Client: The target is the gamma subunit of 2-oxoglutarate ferredoxin oxidoreductase from Eubacteriales: MLKEFRLSGTGGQGIILAAILLAEGATRQGLNVVQTQSYGPEARGGASKAEVKISDEPIDYPKVEMPELLLALSQEAYDKYHNSVQERGIIIVDEDLVPHTVNTNCQLFKIPFTRLAKENIGKEIVTNIVALGAIAALTKELDSTSILEALQQRIPSHLLDINLDAYNLGYKQGVQAYAQSQTFTRLEQNSQ

My starting nanobody is: EVQLVESGGGLVQAGGSLRLSCAASGRTSGILLMGWFRQAPGKERTFVARIIILFGETYYADSVKGRFTISRDNAKNTVYLQMNSLKPEDTAIYYCAALPKITRDGQSVYWGQGTQVTVSS

Predicted structure:
């Protein structure tokens, strides 16, 4: 098993923390993990990225070229990276900050991460932790409790409650978006 | 790789109660949601209730709100449907369903074989 993630947006620092937590969660599951990031002019006003590979085998090549999952928290990040996602992969966007998407063979989820962080948590700074929760919900290979444990170990105790609330909110929103896409009422006529 | 087994169905008079159970086995750690659907004779399968396994958050169809309660016991990988104030129109085969985490090739909802609930007037 090999899984590749690209987290992207503007202002990069929250993206890097989310990728570190994802990587640490996967490490707690006993997976092999590589985490990388891009610094530079893109991080201050353009698309920035952080990337994670996870595998049950040694990882020989650290670069992510065609991720199975893309998180895009800005229109510029979506425009830059959506074409590099593997066919039938997952694309998650901030519904408000990525108003323009194209038809795709990927599974596209639109979740208002920034609005949820502002309105439900009260702090926009945790938008990327809300997004991390949604990634955990939408990723078969990640145990969401392992990422919760990584949060508890890495986040200072005085900030832990707000980050746990953000993560849990994001997880619920990811599950909700997925359940809606599956029309969890009647899904298959020949489900034998 | 998930198997769902329903139990607790039966015949009950209108106004009565029943409790359905659904035990999940196999690779249950990847289940996001479990829920109940029902199918009356000659009709399509319809949604009844669902629960998010990790957090216990619930959602109900309007037709059962206030009468039915879904709950979970994560240690037993089991969800329950407590059905109170039953009406003849609740007569149906009740199916347990589980929604696993998403995969690249799409996914199938896992279904149980169903349990019959008959509400007599």
């Amino acid at each position: 098993m090999l899984k590749e993630f690209r987290l992207s947006g503007t202002g990069g620092q929250g993206i890097i923390l989310a990728a570190i937590l994802l990587a640490e969660g996967a490490t707690r599951q006993g997976l092999n993990v590589v985490q990388t990031q891009s610094y530079g002019p893109e991080a201050r006003g353009g698309a920035s990225k952080a990337e994670v590979k996870i595998s049950d085998e040694p990882i020989d090549y650290p670069k992510v070229e065609m991720p199975e999952l893309l998180l895009a928290l800005s229109q510029e990040a979506y425009d830059k990276y959506h074409n590099s996602v593997q066919e039938r992969g997952i694309i998650i966007v901030d519904e408000d900050l990525v108003p323009h998407t194209v038809n795709t063979n990927c599974q596209l989820f639109k979740i208002p991460f920034t609005r949820l962080a502002k309105e439900n948590i009260g702090k926009e700074i945790v938008t990327n932790i809300v997004a991390l929760g949604a990634i955990a919900a939408l990723t078969k290979e990640l145990d969401s409790t392992s990422i919760l444990e990584a949060l508890q170990q890495r986040i200072p105790s005085h900030l832990l409650d707000i980050n746990l609330d953000a993560y849990n909110l994001g997880y619920k929103q990811g599950v909700q978006a997925y359940a809606q896409s599956q029309t969890f009422t009647r899904l298959e006529q020949n489900s034998q | 790789e998930v198997q769902l087994v329903e139990s607790g169905g039966g015949l009950v008079q209108a106004g009565g109660s029943l409790r359905l159970s659904c035990a999940a086995s196999g690779r249950t750690s990847g289940i996001l949601l479990m829920g109940w659907f029902r199918q009356a004779p000659g009709k399509e399968r319809t949604f009844v209730a669902r629960i998010i396994i990790l957090f216990g958050e619930t959602y109900y169809a309007d037709s059962v709100k206030g009468r039915f309660t879904i709950s979970r016991d994560n240690a037993k990988n089991t969800v329950y449907l407590q059905m109170n104030s039953l009406k003849p129109e609740d007569t149906a085969i009740y199916y347990c369903a589980a929604l696993p985490k998403i995969t690249r090739d799409g996914q199938s909802v896992y279904w149980g074989q169903g349990t019959q609930v008959t509400v007599s007037s």

Where does it sit, numbering each chain sequentially?

Consultant: Its CDR1 and CDR2 lie along the target helix bearing Y171, K172, V175 and Y178. CDR3 reaches target I90, F109 and the stretch from A136 to L142, and joins the framework around target F184. Nothing here has been made or tested; all structures and binding effects are predictions.

Client: Taking the start as our template, does F55N+S108K improve binding?

Consultant: No, predicted binding is on a par. In CDR2, F55 rests against target N168, Y171 and K172, whereas asparagine only grazes Y171. Position 108 makes no lasting contact either way. A new salt bridge from binder D105 to target R88 may offset the loss. The template stays.

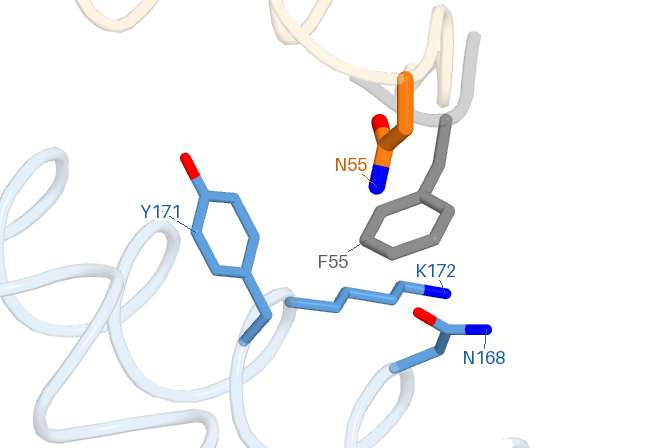
F55N beside target N168, Y171 and K172, with the old side chain gray, the new one orange and target residues blue. The close-ups each come from a single predicted structure, whose polar contacts are dashed; the description keeps to bonds found in a majority of the models.

Client: Does L54D+L99F+K101R+S108R tighten or loosen the modelled complex?

Consultant: It loosens it greatly. In CDR3, L99 nestles among target Y178, A179, Q182 and F184; phenylalanine keeps only Q182. K101 hydrogen-bonds to the target backbone at A136, T139 and L142, while arginine keeps only the first, adding A137 and Y171. D54 also bonds to Y171, and R108 finds no partner. The CDR3 losses are plausible causes, but neither is isolated.

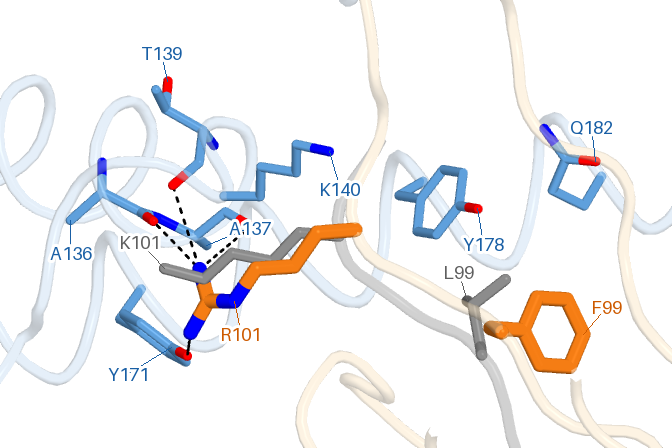
K101R and L99F near target A136, T139, Y178 and Q182.

Client: Say what L32K+A98E does to the interaction.

Consultant: It loosens it sharply in the model. CDR1's L32 covers target A137, V175 and Y178. Lysine leaves the last two and bonds to backbone at A136 and L142, possibly competing with binder K101. E98 makes no stable contact, and the binder repositions.

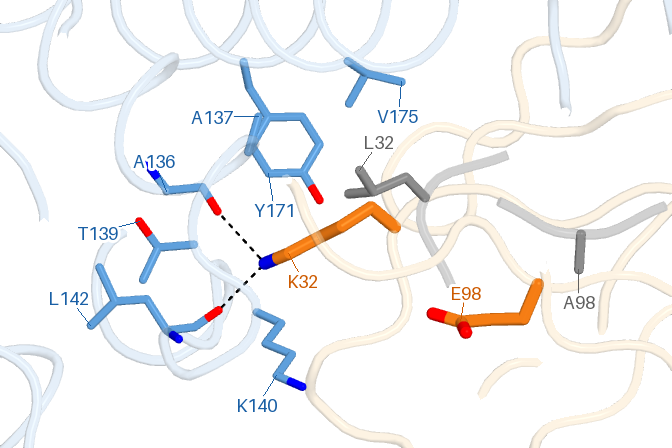
L32K and A98E with target A136, L142 and V175.

Client: True or false: L32M+F55Y+I102W+S108Y binds less tightly than the template.

Consultant: True, far less tightly by prediction. CDR3's I102 fits among target I90, Q107, F109, L138 and Y178. Tryptophan retains just I90 and Y178, suggesting it is too bulky. However, M32 also loses target A137, Y55 leaves N168 and Y171, and the binder shifts. Y108 stays unengaged.

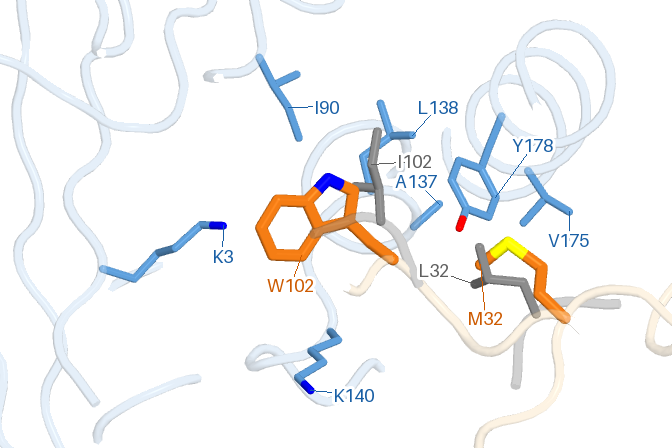
I102W and L32M near target I90, L138, V175 and Y178.

Client: How would you describe the impact of I52V+D105Y?

Consultant: Negative, most likely, for predicted binding. CDR2's I52 leans on target K172 and V175, while the shorter valine only skims Y171 and V175. Y105 merely brushes target R88, offering little in return.

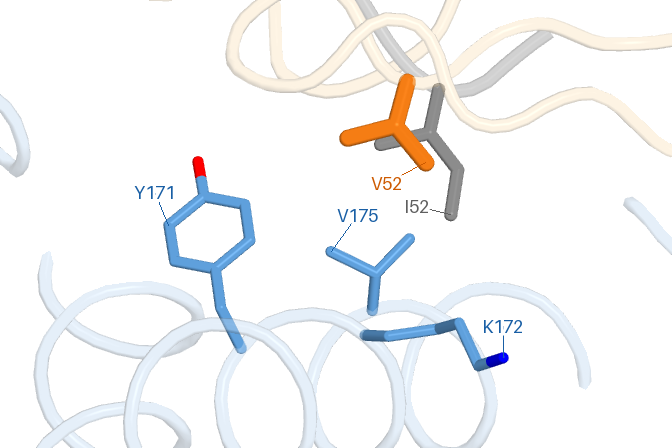
I52V facing target Y171, K172 and V175.

Client: Does L99W gain or lose affinity?

Consultant: It loses a great deal of predicted affinity. Tryptophan keeps target Y178 and F184 but gives up A179 and Q182, and binder V109 loses F184. This lone swap suggests the space suits leucine better than a large ring.

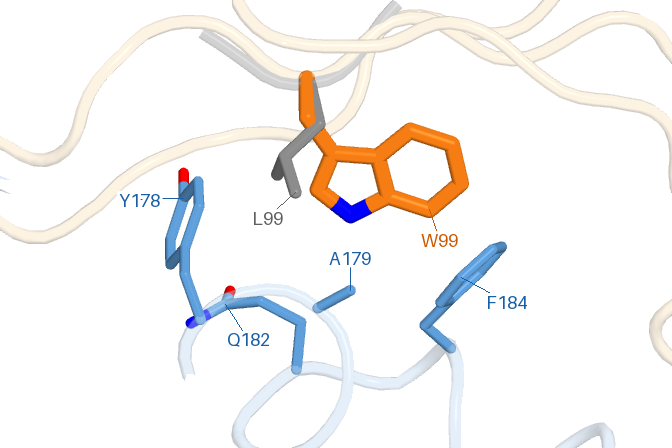
L99W among target Y178, A179, Q182 and F184.

Client: Is binding improved with L32F+D105E?

Consultant: No, computed binding declines steeply. F32 touches the same target residues as leucine, and position 105 remains free. Binder I52 loses target K172 and binder K101 loses its bond to T139, but the contacts hardly explain so large a drop.

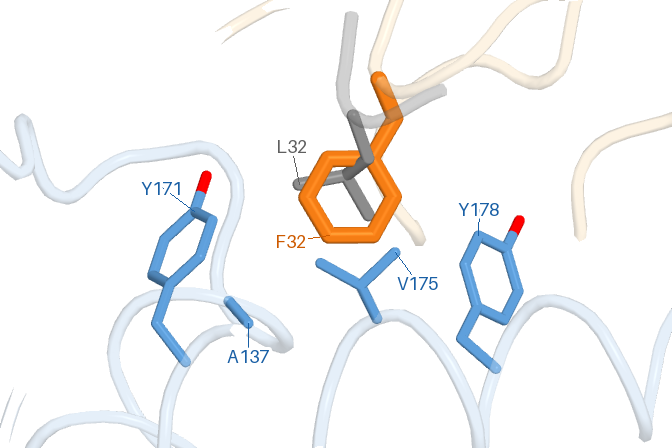
L32F against target A137, V175 and Y178.

Client: Does I52W make the modelled complex tighter or looser?

Consultant: Looser. Tryptophan holds target K172 but loses V175. Together with the valine variant, this suggests position 52 needs a close fit against the helix.

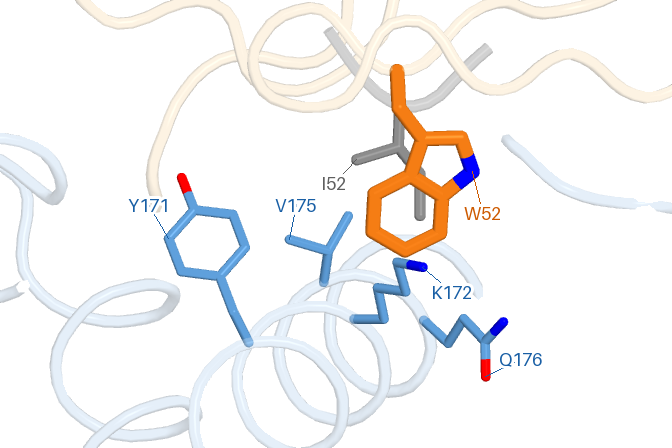
I52W beside target K172 and V175.

Client: What does V109I do to the interaction?

Consultant: It tightens it in the model. This CDR3 residue keeps target F184 and now reaches Q182, so the extra carbon probably fills space beside the ring. This variant becomes the template.

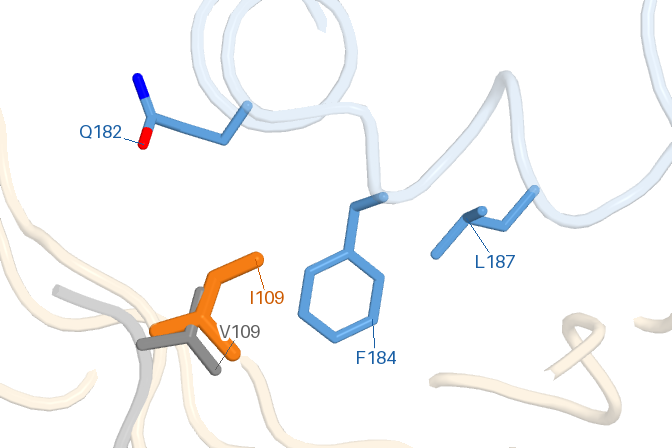
V109I near target Q182, F184 and L187.

Client: True or false: L54R+T103D binds less tightly than this template.

Consultant: False; it is predicted to bind more tightly. CDR3's D103 gives up threonine's backbone bond to target Q107 but forms a salt bridge with K140. CDR2's R54 lies against target Y171, as leucine does. The charge pair is an appealing explanation, though untested alone. Both swaps enter the template.

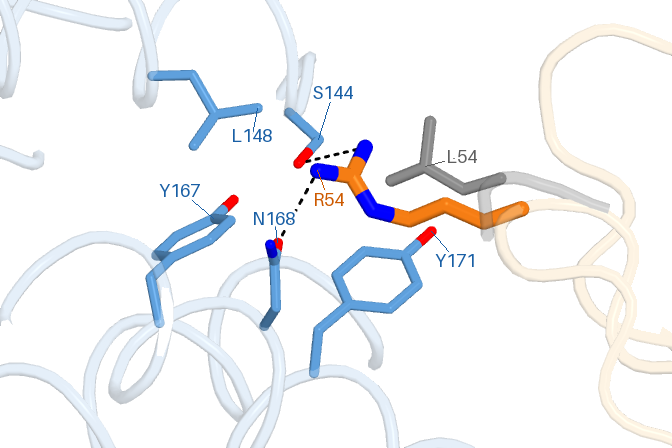
L54R near target Y167, N168 and Y171.

Client: What is the impact of L33V+Y59F?

Consultant: Negative, by prediction. CDR1's L33 now spans target V175, A179 and F184; valine only just reaches the first two. Without its hydroxyl, binder residue 59 loses a hydrogen bond to target R186 and meets Q176 instead. Either loss could matter.

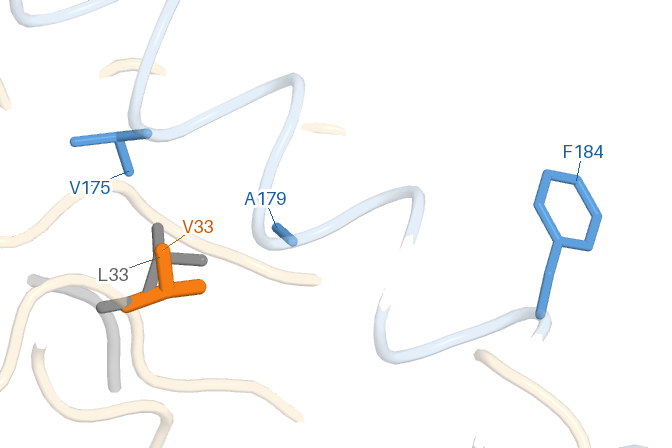
L33V with target V175, A179 and F184.

Client: Is affinity gained or lost with G35I+F55Y+Y59P+P100V?

Consultant: Predicted affinity falls heavily, and the binder cannot be placed reliably, so new contacts are unknown. In the template, G35 lies near target F184, F55 against Y171, Y59 against R186 and P100 near Y178. Changing glycine and proline content may disturb the binder's backbone, but that is conjecture.

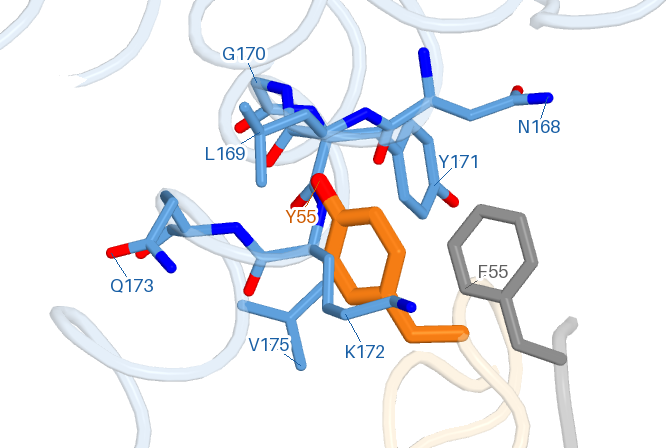
F55Y laid onto the template's pose, near target N168, Y171 and K172.

Client: Does L33A+A97M improve binding?

Consultant: No, predicted binding declines. A33 retains only a faint touch on target V175. At the base of CDR3, methionine loses alanine's contact with target F184, and the binder moves. Both swaps remove hydrophobic contact with that ring, which may be the cost.

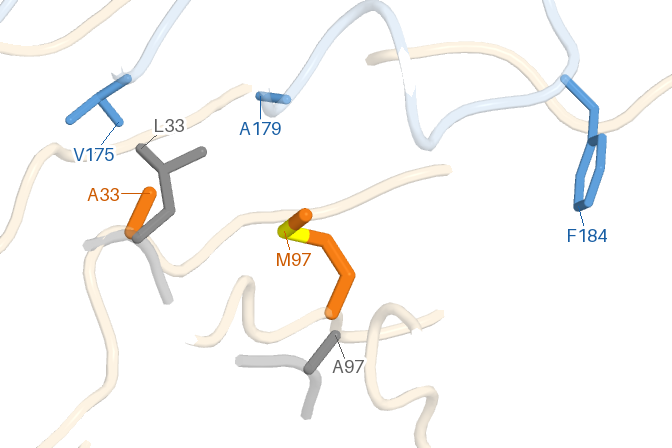
L33A and A97M with target V175, A179 and F184.

Client: Does I52Q+F55E+E57Q+R104M tighten or loosen the model's complex?

Consultant: It loosens it. Neutral Q57 cannot keep the salt bridge that E57 now makes with target K172. E55 loses target N168, while Q52 keeps V175. In CDR3, M104 exchanges hydrogen bonds with target Q86 and R88 for contact with E68 and G89. The lost polar pairings may contribute.

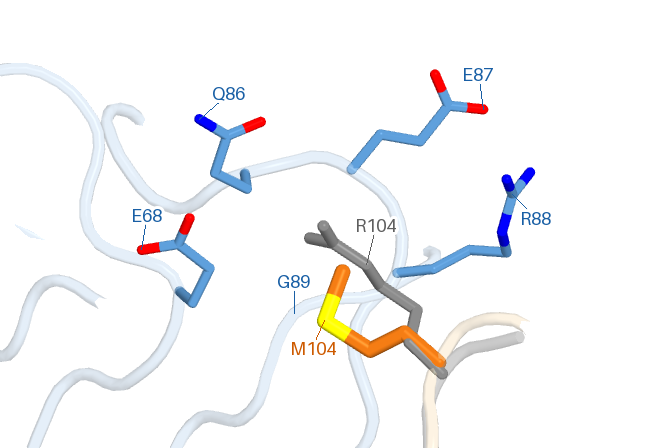
R104M near target E68, Q86, R88 and G89.

Client: Say what I52M+R54H+E57D+R104Q does to the interaction.

Consultant: It tightens the predicted interaction. Flexible M52 reaches target K172 and V175, where the template's isoleucine now holds only V175. D57 preserves the K172 salt bridge. Q104 bonds to the backbone of target R88 without placing a positive charge beside it. H54 has little contact with Y171. Better packing and less repulsion may both help, and all four swaps join the template.

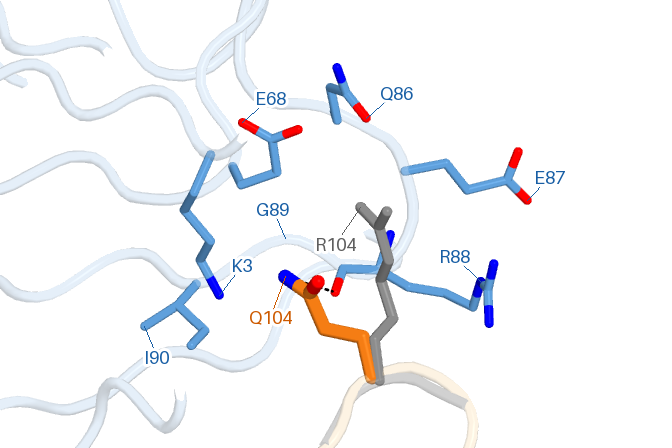
R104Q near target Q86, E87 and R88.

Client: True or false: A97L binds less tightly than the template.

Consultant: True, much less tightly in the model. Leucine still touches target F184, but binder L99 loses that ring and framework F47 loses target T185 and R186. The added bulk seems to disrupt the surrounding fit.

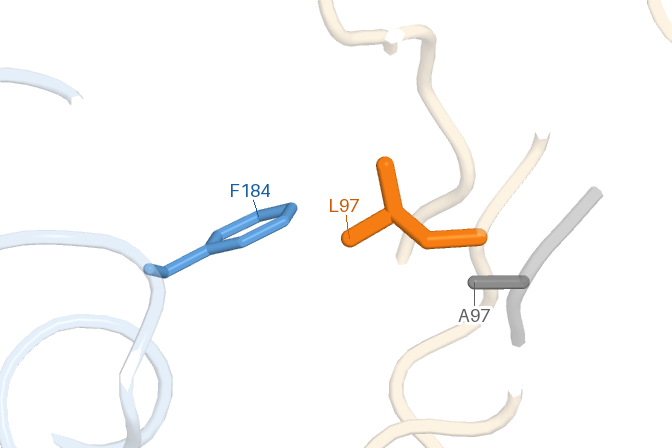
A97L against target F184.

Client: How would you describe the impact of M52L+D57E+Q104R+I109V?

Consultant: Negative, the predictions suggest. L52 loses target V175, and R104 brings back the positive charge, bonding to target E87's backbone instead of R88's. E57 keeps the salt bridge. V109 touches target F184 just as isoleucine does here, but reverses an earlier gain. No single swap can be blamed.

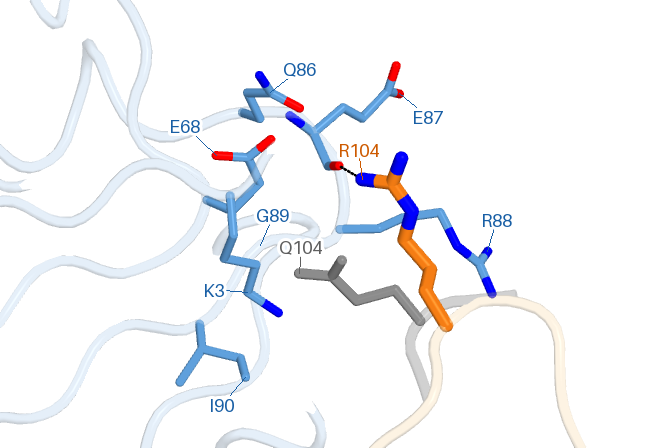
Q104R near target E87 and R88.

Client: Does A98Y+Q104W gain or lose affinity?

Consultant: It loses predicted affinity. W104 settles against target E68 and Q86, surrendering the bond to R88's backbone, which may be the cause. Y98, like alanine, only brushes target F184.

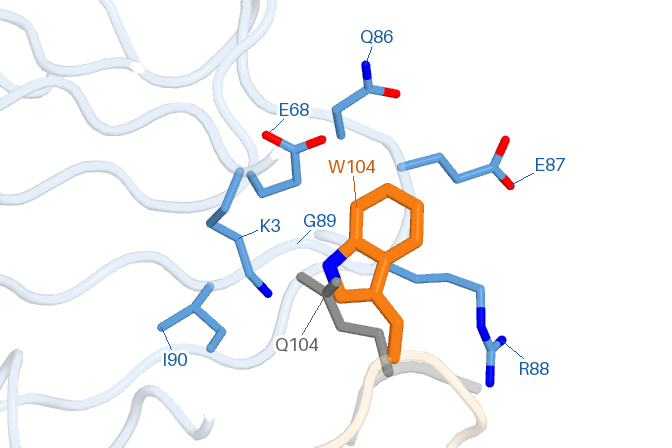
Q104W near target E68, Q86 and R88.

Client: Which design comes out best?

Consultant: The last template, I52M+L54H+E57D+T103D+R104Q+V109I relative to the start. It is predicted to bind far better, with a confidently modelled interface: EVQLVESGGGLVQAGGSLRLSCAASGRTSGILLMGWFRQAPGKERTFVARIMIHFGDTYYADSVKGRFTISRDNAKNTVYLQMNSLKPEDTAIYYCAALPKIDQDGQSIYWGQGTQVTVSS

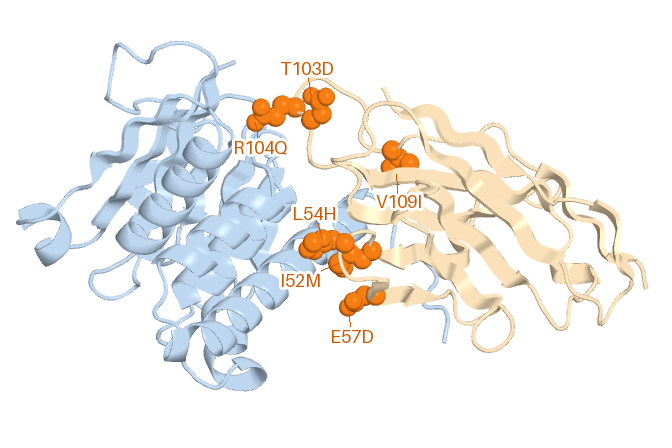
The final complex, with the target pale blue, the binder pale orange and side chains differing from the start as orange spheres.

Client: What does this target want from a binder?

Consultant: The predictions favor snug, mostly aliphatic side chains. Binder L32, L33, M52 and L99 cover the target helix around V175 and Y178, and I102 fits beside target I90 and F109. Target F184 is enclosed by binder F37, F47, L99, I109 and a small A97.

Around that core, they favor binder K101 bonding to the target backbone, acids at 57 and 103 facing target K172 and K140, and neutral, polar Q104 beside target R88, though none of these is tested alone.

The clearest things to avoid are tryptophan at binder positions 52 and 99 and leucine at 97. Combined swaps also caution against shortening L33 or replacing L32, K101 or I102.